The site on bacterial 4-hydroxy-3-methylbut-2-en-1-yl diphosphate synthase posed a mixed chemical problem: a strand edge with backbone groups available for hydrogen bonding, beside a hydrophobic helical surface fringed with charges. The starting design, an 81-residue minibinder, laid its first strand along that edge and its first helix across the neighbouring surface.

Target sequence: MVGDVGVGGNNPIRIQSMTTTDTMNTDKTIAQSIRMIEAGCEIVRITAPSVNEAKNLKPILDGIRSRGYRTPLVADIHFTPNAAEFAATIVEKVRINPGNYADRKKFEVHEYSDSSYAEELERIRARFTPLVKICKENGTAMRIGTNHGSLSDRILSRYGDTPIGMVESALEFIRIAEDESYHDMILSMKASNTR

Starting binder: SSSKNKEAEVIIKFGRAKEPPPSEPRPPESPEEAELVEEVTGMAEEVVERTKLPPVKIAVQVRDADEDEDDVDLVKLLPVR

Modelled complex:
Amino acid sequence: MVGDVGVGGNNPIRIQSMTTTDTMNTDKTIAQSIRMIEAGCEIVRITAPSVNEAKNLKPILDGIRSRGYRTPLVADIHFTPNAAEFAATIVEKVRINPGNYADRKKFEVHEYSDSSYAEELERIRARFTPLVKICKENGTAMRIGTNHGSLSDRILSRYGDTPIGMVESALEFIRIAEDESYHDMILSMKASNTR
Amino acid sequence: SSSKNKEAEVIIKFGRAKEPPPSEPRPPESPEEAELVEEVTGMAEEVVERTKLPPVKIAVQVRDADEDEDDVDLVKLLPVR
Repeated sequence: MVGDVGVGGNNPIRIQSMTTTDTMNTDKTIAQSIRMIEAGCEIVRITAPSVNEAKNLKPILDGIRSRGYRTPLVADIHFTPNAAEFAATIVEKVRINPGNYADRKKFEVHEYSDSSYAEELERIRARFTPLVKICKENGTAMRIGTNHGSLSDRILSRYGDTPIGMVESALEFIRIAEDESYHDMILSMKASNTR
Repeated sequence: SSSKNKEAEVIIKFGRAKEPPPSEPRPPESPEEAELVEEVTGMAEEVVERTKLPPVKIAVQVRDADEDEDDVDLVKLLPVR
């Protein structure tokens, strides 16, 4: 069972956790997911950048299950809360990034007062709480994962690009989940020497 | 110097959330890597201290920044919307 005898020369399974097919292409996504599972992936991660892709996770999941595989699917959400909400009713886990889940365009960043920071937190709470409730109701797990350079302008403005800023960003989302009595989370935080 | 950028990651599990196994962890091999490990460890301590949830598991790992498969499709990860 050599994991590097795959399509296109080198087998990419060890170097990617996510499907590379168009999520709207049900057949190709199912086929790739099964190849990943057979190569030993214990979770298959599929991007869902819009509600259309999130809805299409259902026939993808059904296709995988009908072939006898029970491997969990993770919906990778970076942009659209509505897509996350649909995906949370279908897959076993949803991955979000605090820096891009609800924050507005970076070019709208201005200095934040304590009150304007609090207002934005309330807007973020309004956008994130529905997902938390759906995950709680459906038994869906959540990964709160940061990417390099992905802190929101609001966090950067107040804390800078610092370890404290990453902690604050994560805590904001964790506290919203705690307020809903939802605890089924994994938090990922990173540090790098990119300076 | 001749190697790629390094990163450290801390993963804190609350509750029963499943996580794929991380890359096999290795000890830091340089003072630079050790500093990154200390930084993420400090961040994890801050989170644990300031959340009401007890962690179930905490794991720290070091890797090359380009080694992880998580972001192989940047277009899908950072759309302009």

Nothing here was measured, and all structures and outcomes are computed predictions. Each mutant was made from the best design so far, called the baseline, and compared with it. All edits were in the binder.

## Mutant 1: E19W

What E19W produced was essentially unaltered predicted binding. The loop glutamate had rested against target I186, whereas the tryptophan found no lasting partner. The binder shifted, and its D71 gained a salt bridge to target R45. A large aromatic ring evidently offered no net advantage here, and the edit was not kept.

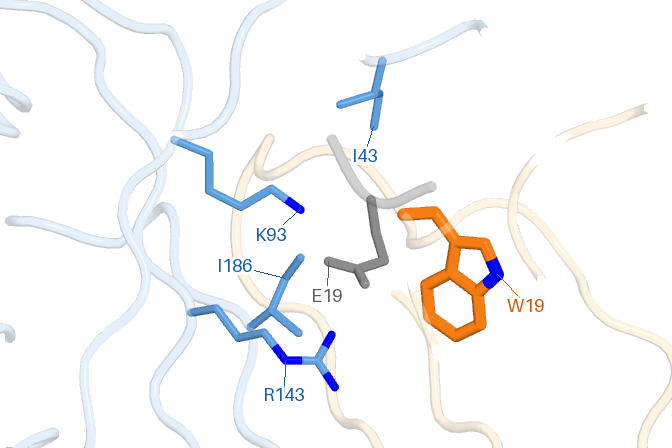
E19W near target I43, K93, R143 and I186, with the old side chain gray, the new one orange and target residues blue. Each close-up shows one of several predicted models, with close polar atoms joined by dashes; the description keeps to bonds found in a majority of the models.

## Mutant 2: L36V+E39F

Versus the baseline, L36V+E39F was predicted to bind worse. In the binder's helix, L36 had covered target A191 and S192, and the shorter valine met S192 and N193 instead. F39 kept the glutamate's contacts with target P163 and A191 and added T194, but the pose moved and binder V40 lost target K190. Shrinking one side chain while enlarging its neighbour may have unseated the helix, though neither edit was tested alone. Both were dropped.

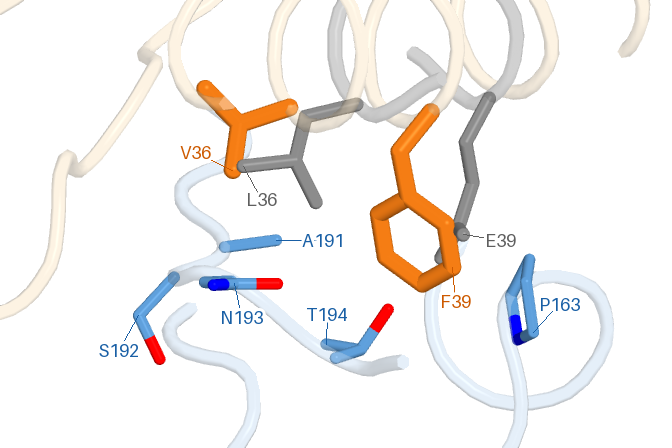
L36V+E39F beside target P163, A191, S192, N193 and T194.

## Mutant 3: P21I

The P21I edit helped predicted binding. Neither residue at this loop position held a steady contact with the target, so direct contacts did not explain the gain. The pose shifted, and releasing proline's constraint on the backbone may have let the loop settle more favorably. P21I entered the baseline.

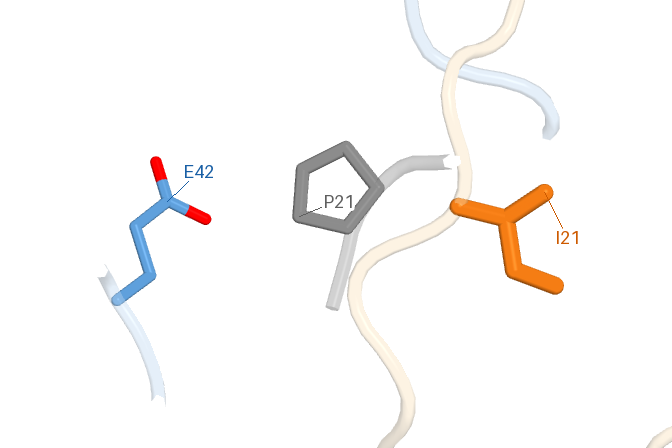
P21I with target E42.

## Mutant 4: E69L+L74D

When E69L+L74D was modeled, the stability of the complex was largely unaffected. Binder E69, in a loop, had only grazed target R14 and M18, while L74, in the third strand, had leaned on M18. Neither replacement engaged the target. In the shifted pose, binder D70 gained a backbone hydrogen bond to target R45 and binder D73 met target H78, perhaps offsetting the losses. The baseline stood.

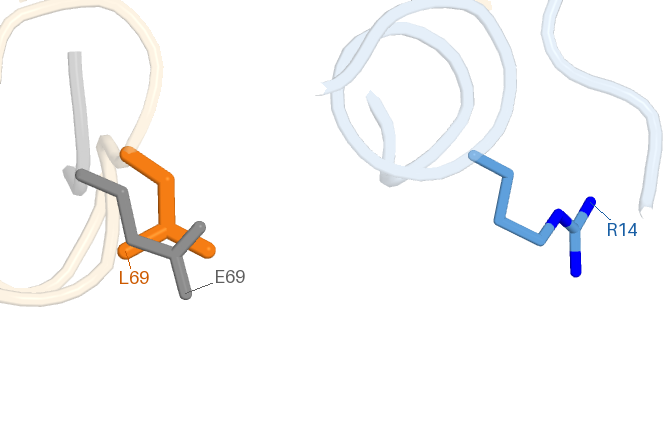
E69L with target R14.

## Mutant 5: K13I+R50K

K13I+R50K produced tighter predicted binding. In the first strand, K13 had only brushed target M185 and I186, whereas isoleucine, a branched hydrophobic residue well suited to strands, packed against I186. In the helix, K50 kept the contact with target L171. It gave up the arginine's salt bridge to target E168 and backbone hydrogen bond to target R175, but also escaped the close approach to R175's positive charge.

As the pose adjusted, binder G15 paired its backbone with target H183, and binder R16 and K52 formed salt bridges to target D184 and D179, respectively. Binder L53 lost its hold on target E178. Better strand packing and reduced repulsion were both plausible causes, but the edits were not separated. Both were carried forward.

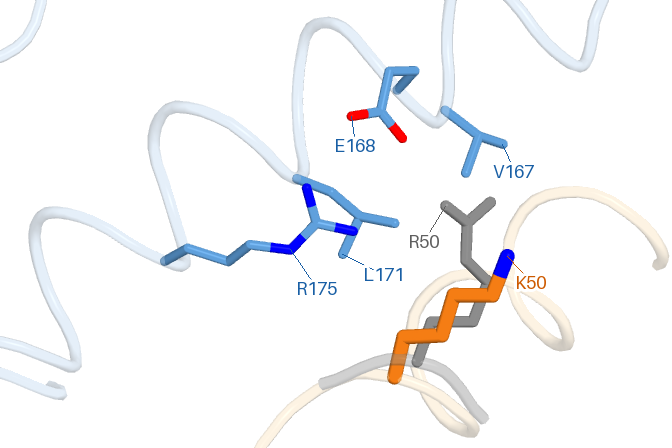
R50K among target V167, E168, L171 and R175.

## Mutant 6: E46I

Against the new baseline, E46I was predicted to bind about equally well. Both residues at this helix position lay against target V167. The glutamate's methylene groups may already have supplied what packing was useful, leaving little for a fully hydrophobic side chain to add. E46 stayed.

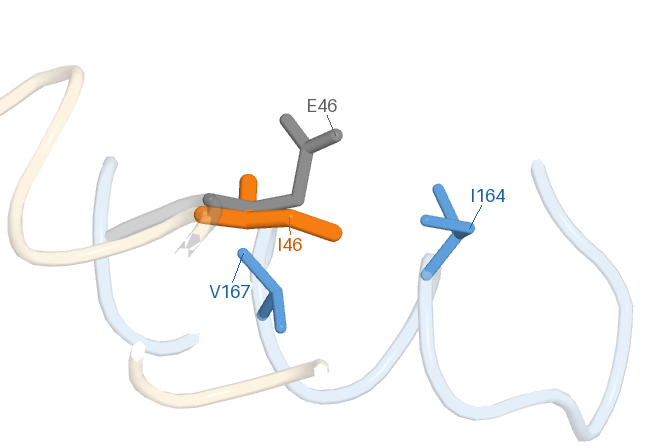
E46I beside target I164 and V167.

## Mutant 7: L74H+R81E

The L74H+R81E pair was neutral for predicted binding. In this baseline L74 no longer had a steady partner, and histidine only skimmed target M18 and T47 in a shifted pose. At the binder's C terminus, glutamate lost the arginine's faint contact with target K105 and formed no salt bridge, despite the complementary charge. Neither edit was kept.

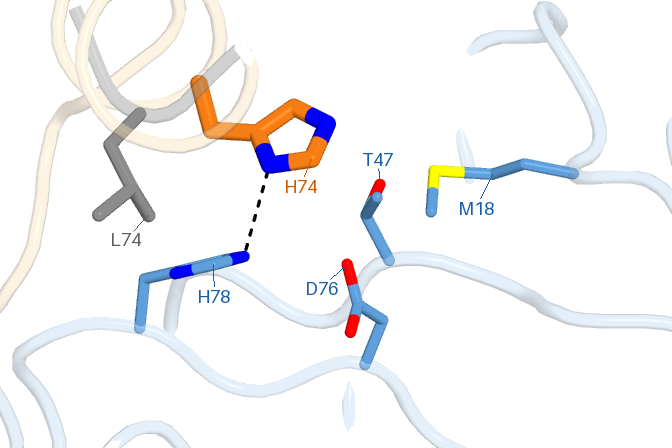
L74H near target M18, T47, D76 and H78, with the old binder laid onto the new pose.

## Mutant 8: V80D

Modeling V80D left the complex about as stable as before. Neither valine nor aspartate in the binder's tail made lasting contact with the target, which probably explained why so different a side chain was tolerated. Binder L77 picked up a contact with target H78 to no evident benefit, and the edit was set aside.

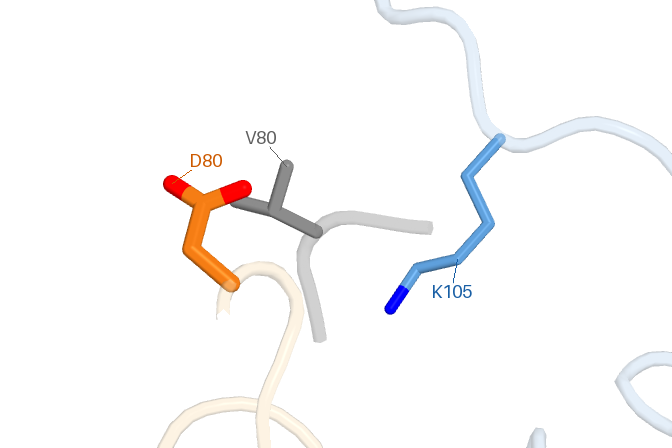
V80D with target K105.

## Mutant 9: V72N

What V72N yielded was much the same predicted affinity. The loop valine had no stable contact in this baseline, and asparagine came only lightly against target M18 and H78. The pose moved and the salt bridge from binder K52 to target D179 disappeared, suggesting that this charge pair was dispensable. V72 was retained.

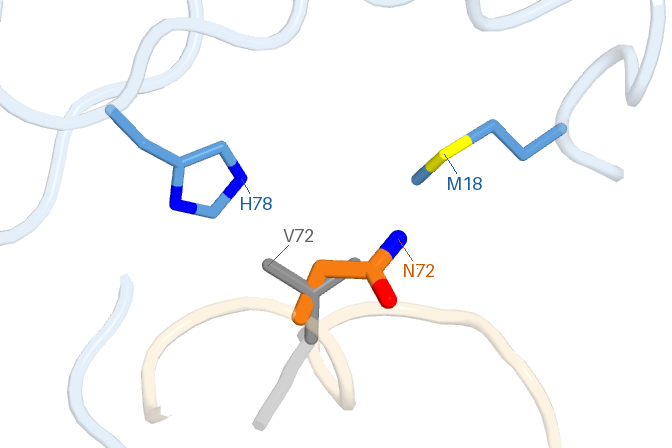
V72N near target M18 and H78.

## Mutant 10: V10Q

Compared with the baseline, V10Q was predicted to bind far worse. V10 sat in the middle of the first strand, pairing its backbone with target M189 and packing against that same residue. The mutant could not be placed reliably on the target, so its contacts were unknown. A likely reason was that glutamine put a longer, polar side chain where a compact hydrophobic one had fitted, while also favoring the strand conformation less. The edit was rejected.

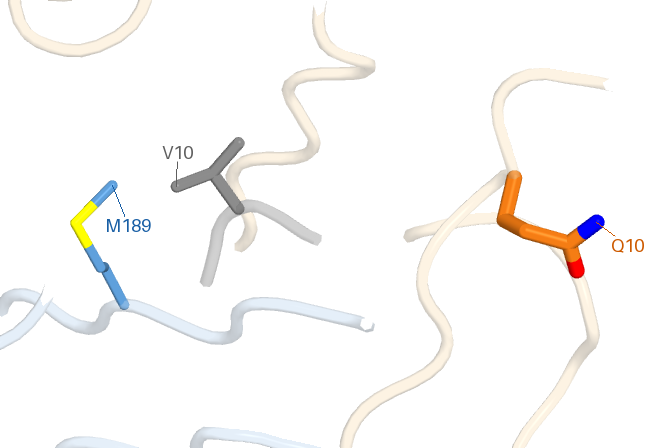
V10Q beside target M189, with the mutant laid onto the earlier design's pose.

## Mutant 11: F14Y+E69K

The F14Y+E69K pair made little difference to computed binding. At the end of the first strand, tyrosine preserved both the backbone hydrogen bond and the packing with target M185, so the added hydroxyl appeared to be accommodated. K69 lost the glutamate's marginal contact with target R45. With a shift in pose, binder L53 regained its backbone hydrogen bond to target E178, while binder K52 lost target D179. The baseline was unchanged.

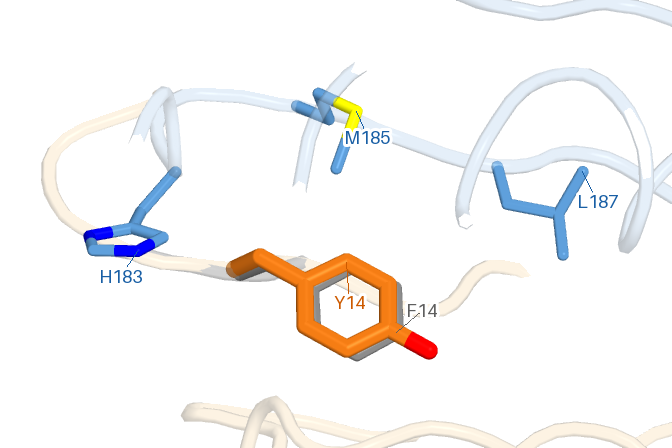
F14Y beside target H183, M185 and L187.

## Mutant 12: N5A

When N5A was modeled, the complex was neither clearly stabilized nor destabilized. N5, in the loop leading into the first strand, had rested on target T194, and alanine made only glancing contact with N193 and T194. The asparagine side chain therefore seemed to contribute little. The edit was not adopted.

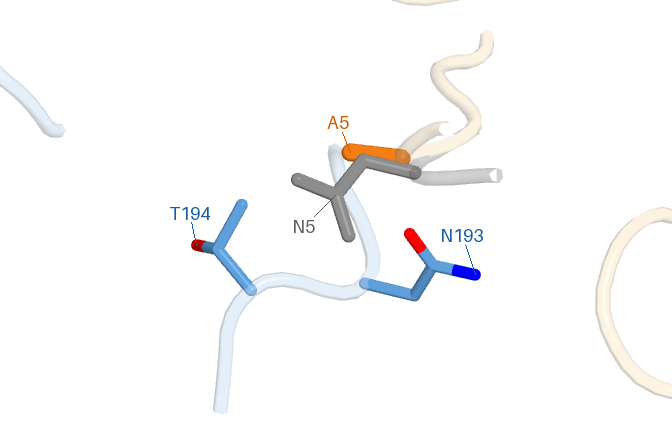
N5A beside target N193 and T194.

## Mutant 13: R81G

R81G produced no appreciable change in predicted binding. Removing the terminal side chain ended its fleeting contact with target K105. Together with the earlier glutamate at this position, the result suggested that the target was indifferent to the charge there. R81 remained.

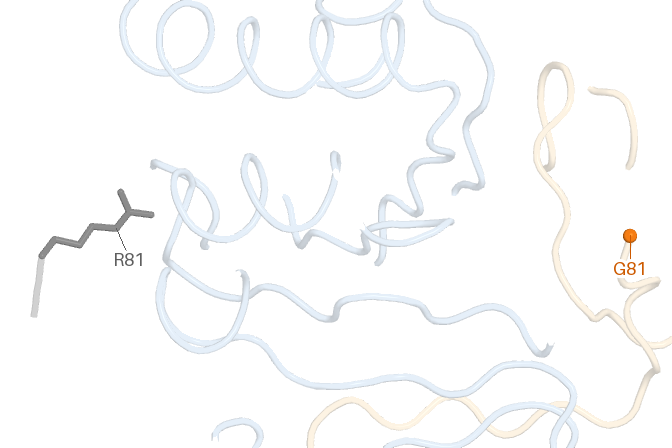
R81G, with the old binder laid onto the new pose and no target residue close enough to draw.

## Mutant 14: D73K

Versus the baseline, D73K was predicted to bind better. Neither residue at this third-strand position had a persistent target contact, and the one change elsewhere was the loss of the salt bridge from binder R16 to target D184. The contacts thus did not account for the gain. The charge reversal might have acted through longer-range electrostatics or the binder's own fold. D73K joined the baseline.

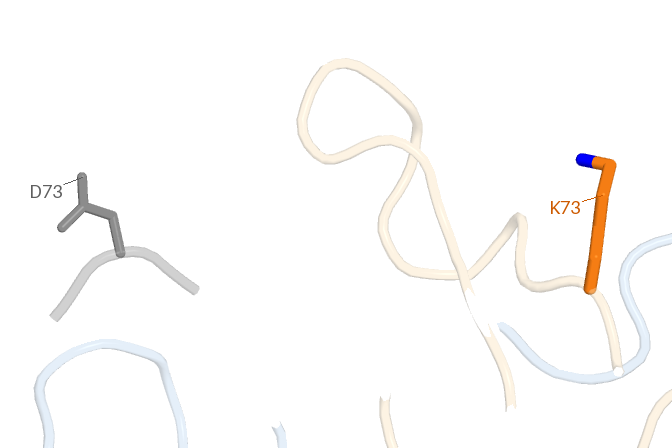
D73K, with the old binder laid onto the new pose and no target residue within drawing range.

## Mutant 15: I13E+F14W

The I13E+F14W pair was neutral for modeled binding. Glutamate reduced the isoleucine's packing on target I186 to a light touch on M185 and I186. Next door, tryptophan kept the backbone bond and packing with target M185 and extended to I174 and L187. A gain at one position may have cancelled a loss at the other, or both effects may have been small. Neither edit was carried forward.

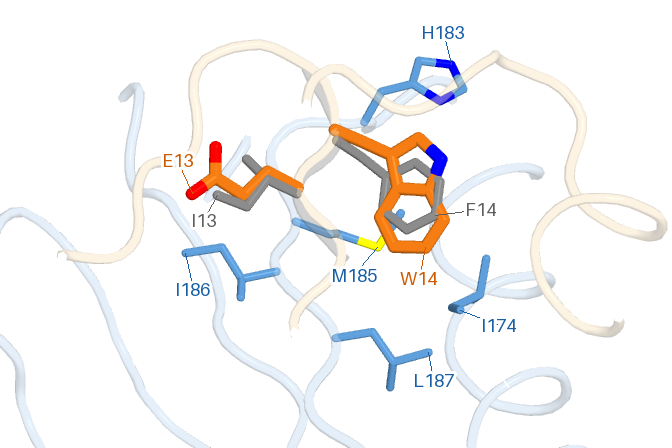
I13E+F14W among target I174, H183, M185, I186 and L187.

## Mutant 16: A8L

When A8L was modeled, the complex was destabilized. Leucine kept this first-strand position's backbone hydrogen bond with target A191 and added packing against it. However, binder K6 lost its backbone hydrogen bonds to target N193, and binder N5 left target T194. Binder E39 gained a hydrogen bond to the backbone of target S192, while binder R63 came near the like charge of target R143. The extra bulk probably lifted the start of the strand away, costing more than the new packing returned. A8 stayed.

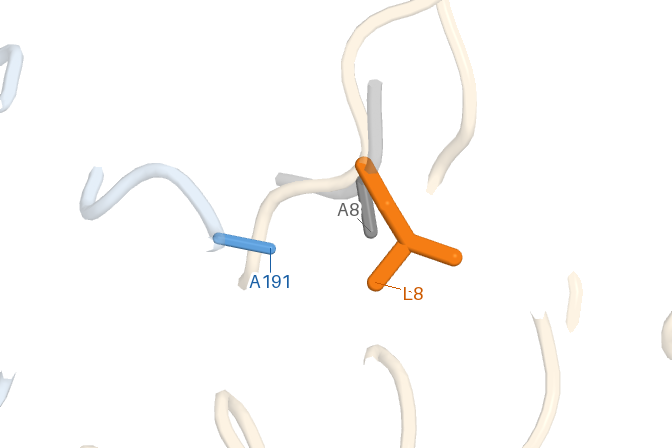
A8L against target A191.

## Mutant 17: E7P

What E7P produced was weaker predicted binding. Early in the first strand, E7 had formed a salt bridge with target K190 and lain against K190 and S192, and proline kept only the S192 contact. Again binder K6 lost its bonds to target N193 and binder N5 lost target T194. Proline lacks an amide hydrogen and fits strands poorly, so backbone distortion and the missing charge could both have contributed. The edit was discarded.

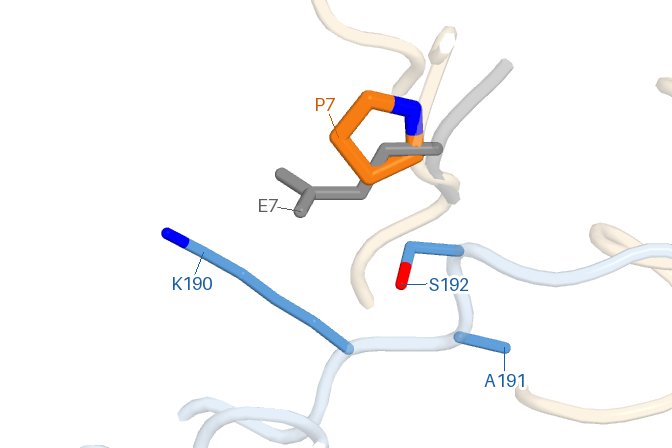
E7P beside target K190, A191 and S192.

## Mutant 18: A8L+E19L

Relative to the baseline, A8L+E19L was predicted to bind worse. L8 again packed on target A191, and the contacts of binder N5 and K6 with target T194 and N193 were again lost, although binder E39 gained hydrogen bonds to target S192. In this baseline, binder E19 had a hydrogen bond to target Q16 and salt bridges to target K93 and R143. Leucine forfeited these and kept only the packing on target I186. Because A8L had been harmful alone, any separate cost of E19L remained uncertain. Neither edit was kept.

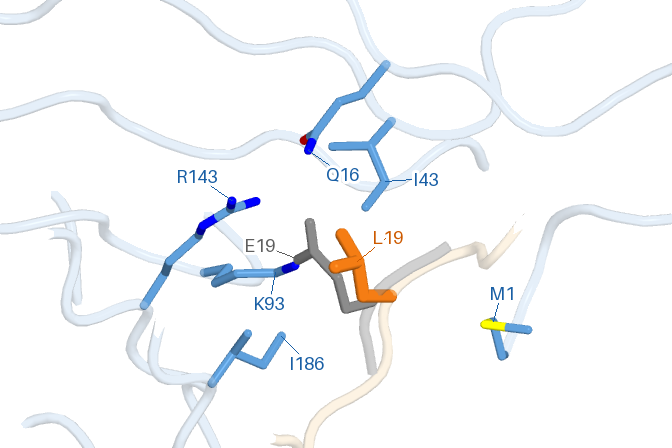
E19L among target Q16, I43, K93, R143 and I186.

## The resulting design

The best design overall was mutant 14, which carried K13I+P21I+R50K+D73K. It was predicted to bind far better than the starting design, and its interface was modeled with confidence.

Final binder: SSSKNKEAEVIIIFGRAKEPIPSEPRPPESPEEAELVEEVTGMAEEVVEKTKLPPVKIAVQVRDADEDEDDVKLVKLLPVR

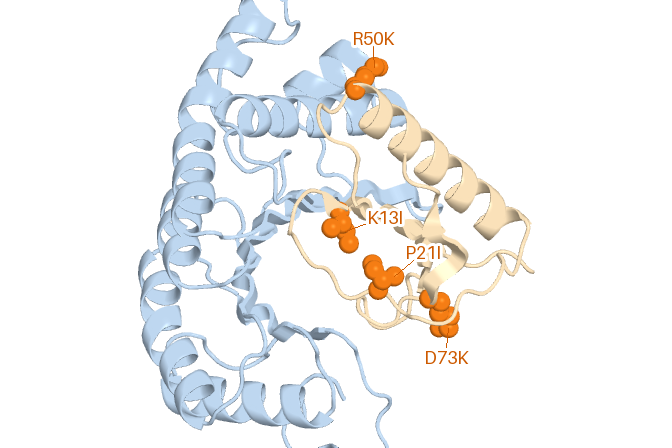
The whole final complex, with the target pale blue, the binder pale orange and the side chains that differ from the start as orange spheres.

## What the target wanted

Above all, the predictions favored an unbroken binder strand, with the backbones of K6, A8, V10, I12 and F14 paired to target N193, A191, M189, L187 and M185, respectively. They preferred a small residue at binder position 8 and a compact hydrophobic one at 10. Isoleucines at 12 and 13 suited target L187 and I186, although I12 was never varied and I13 never isolated. Position 14 accepted each aromatic tried, within paired edits. Binder glutamates at 7, 9 and 19 complemented target K190, R143 and K93, but the value of those charges alone was not established.

The binder's helix supplied the other main surface, with L36, E39 and V40 near target A191, and hydrophobic M43 and V47 over target V167 and M189. Lysine at 50, in company with I13, was preferred to the starting arrangement. Isoleucine at 21 and lysine at 73 each improved predicted binding without steady target contact, so positions outside the interface also deserved attention.

The predictions argued against glutamine at binder position 10, leucine's bulk at 8, proline at 7 and the combination L36V+E39F. The edits tried at 5, 46, 69, 72, 74, 80 and 81 made little difference. Added hydrophobic contact was no guarantee of better predicted binding, and it was a poor trade where backbone pairing with the target's strand was lost.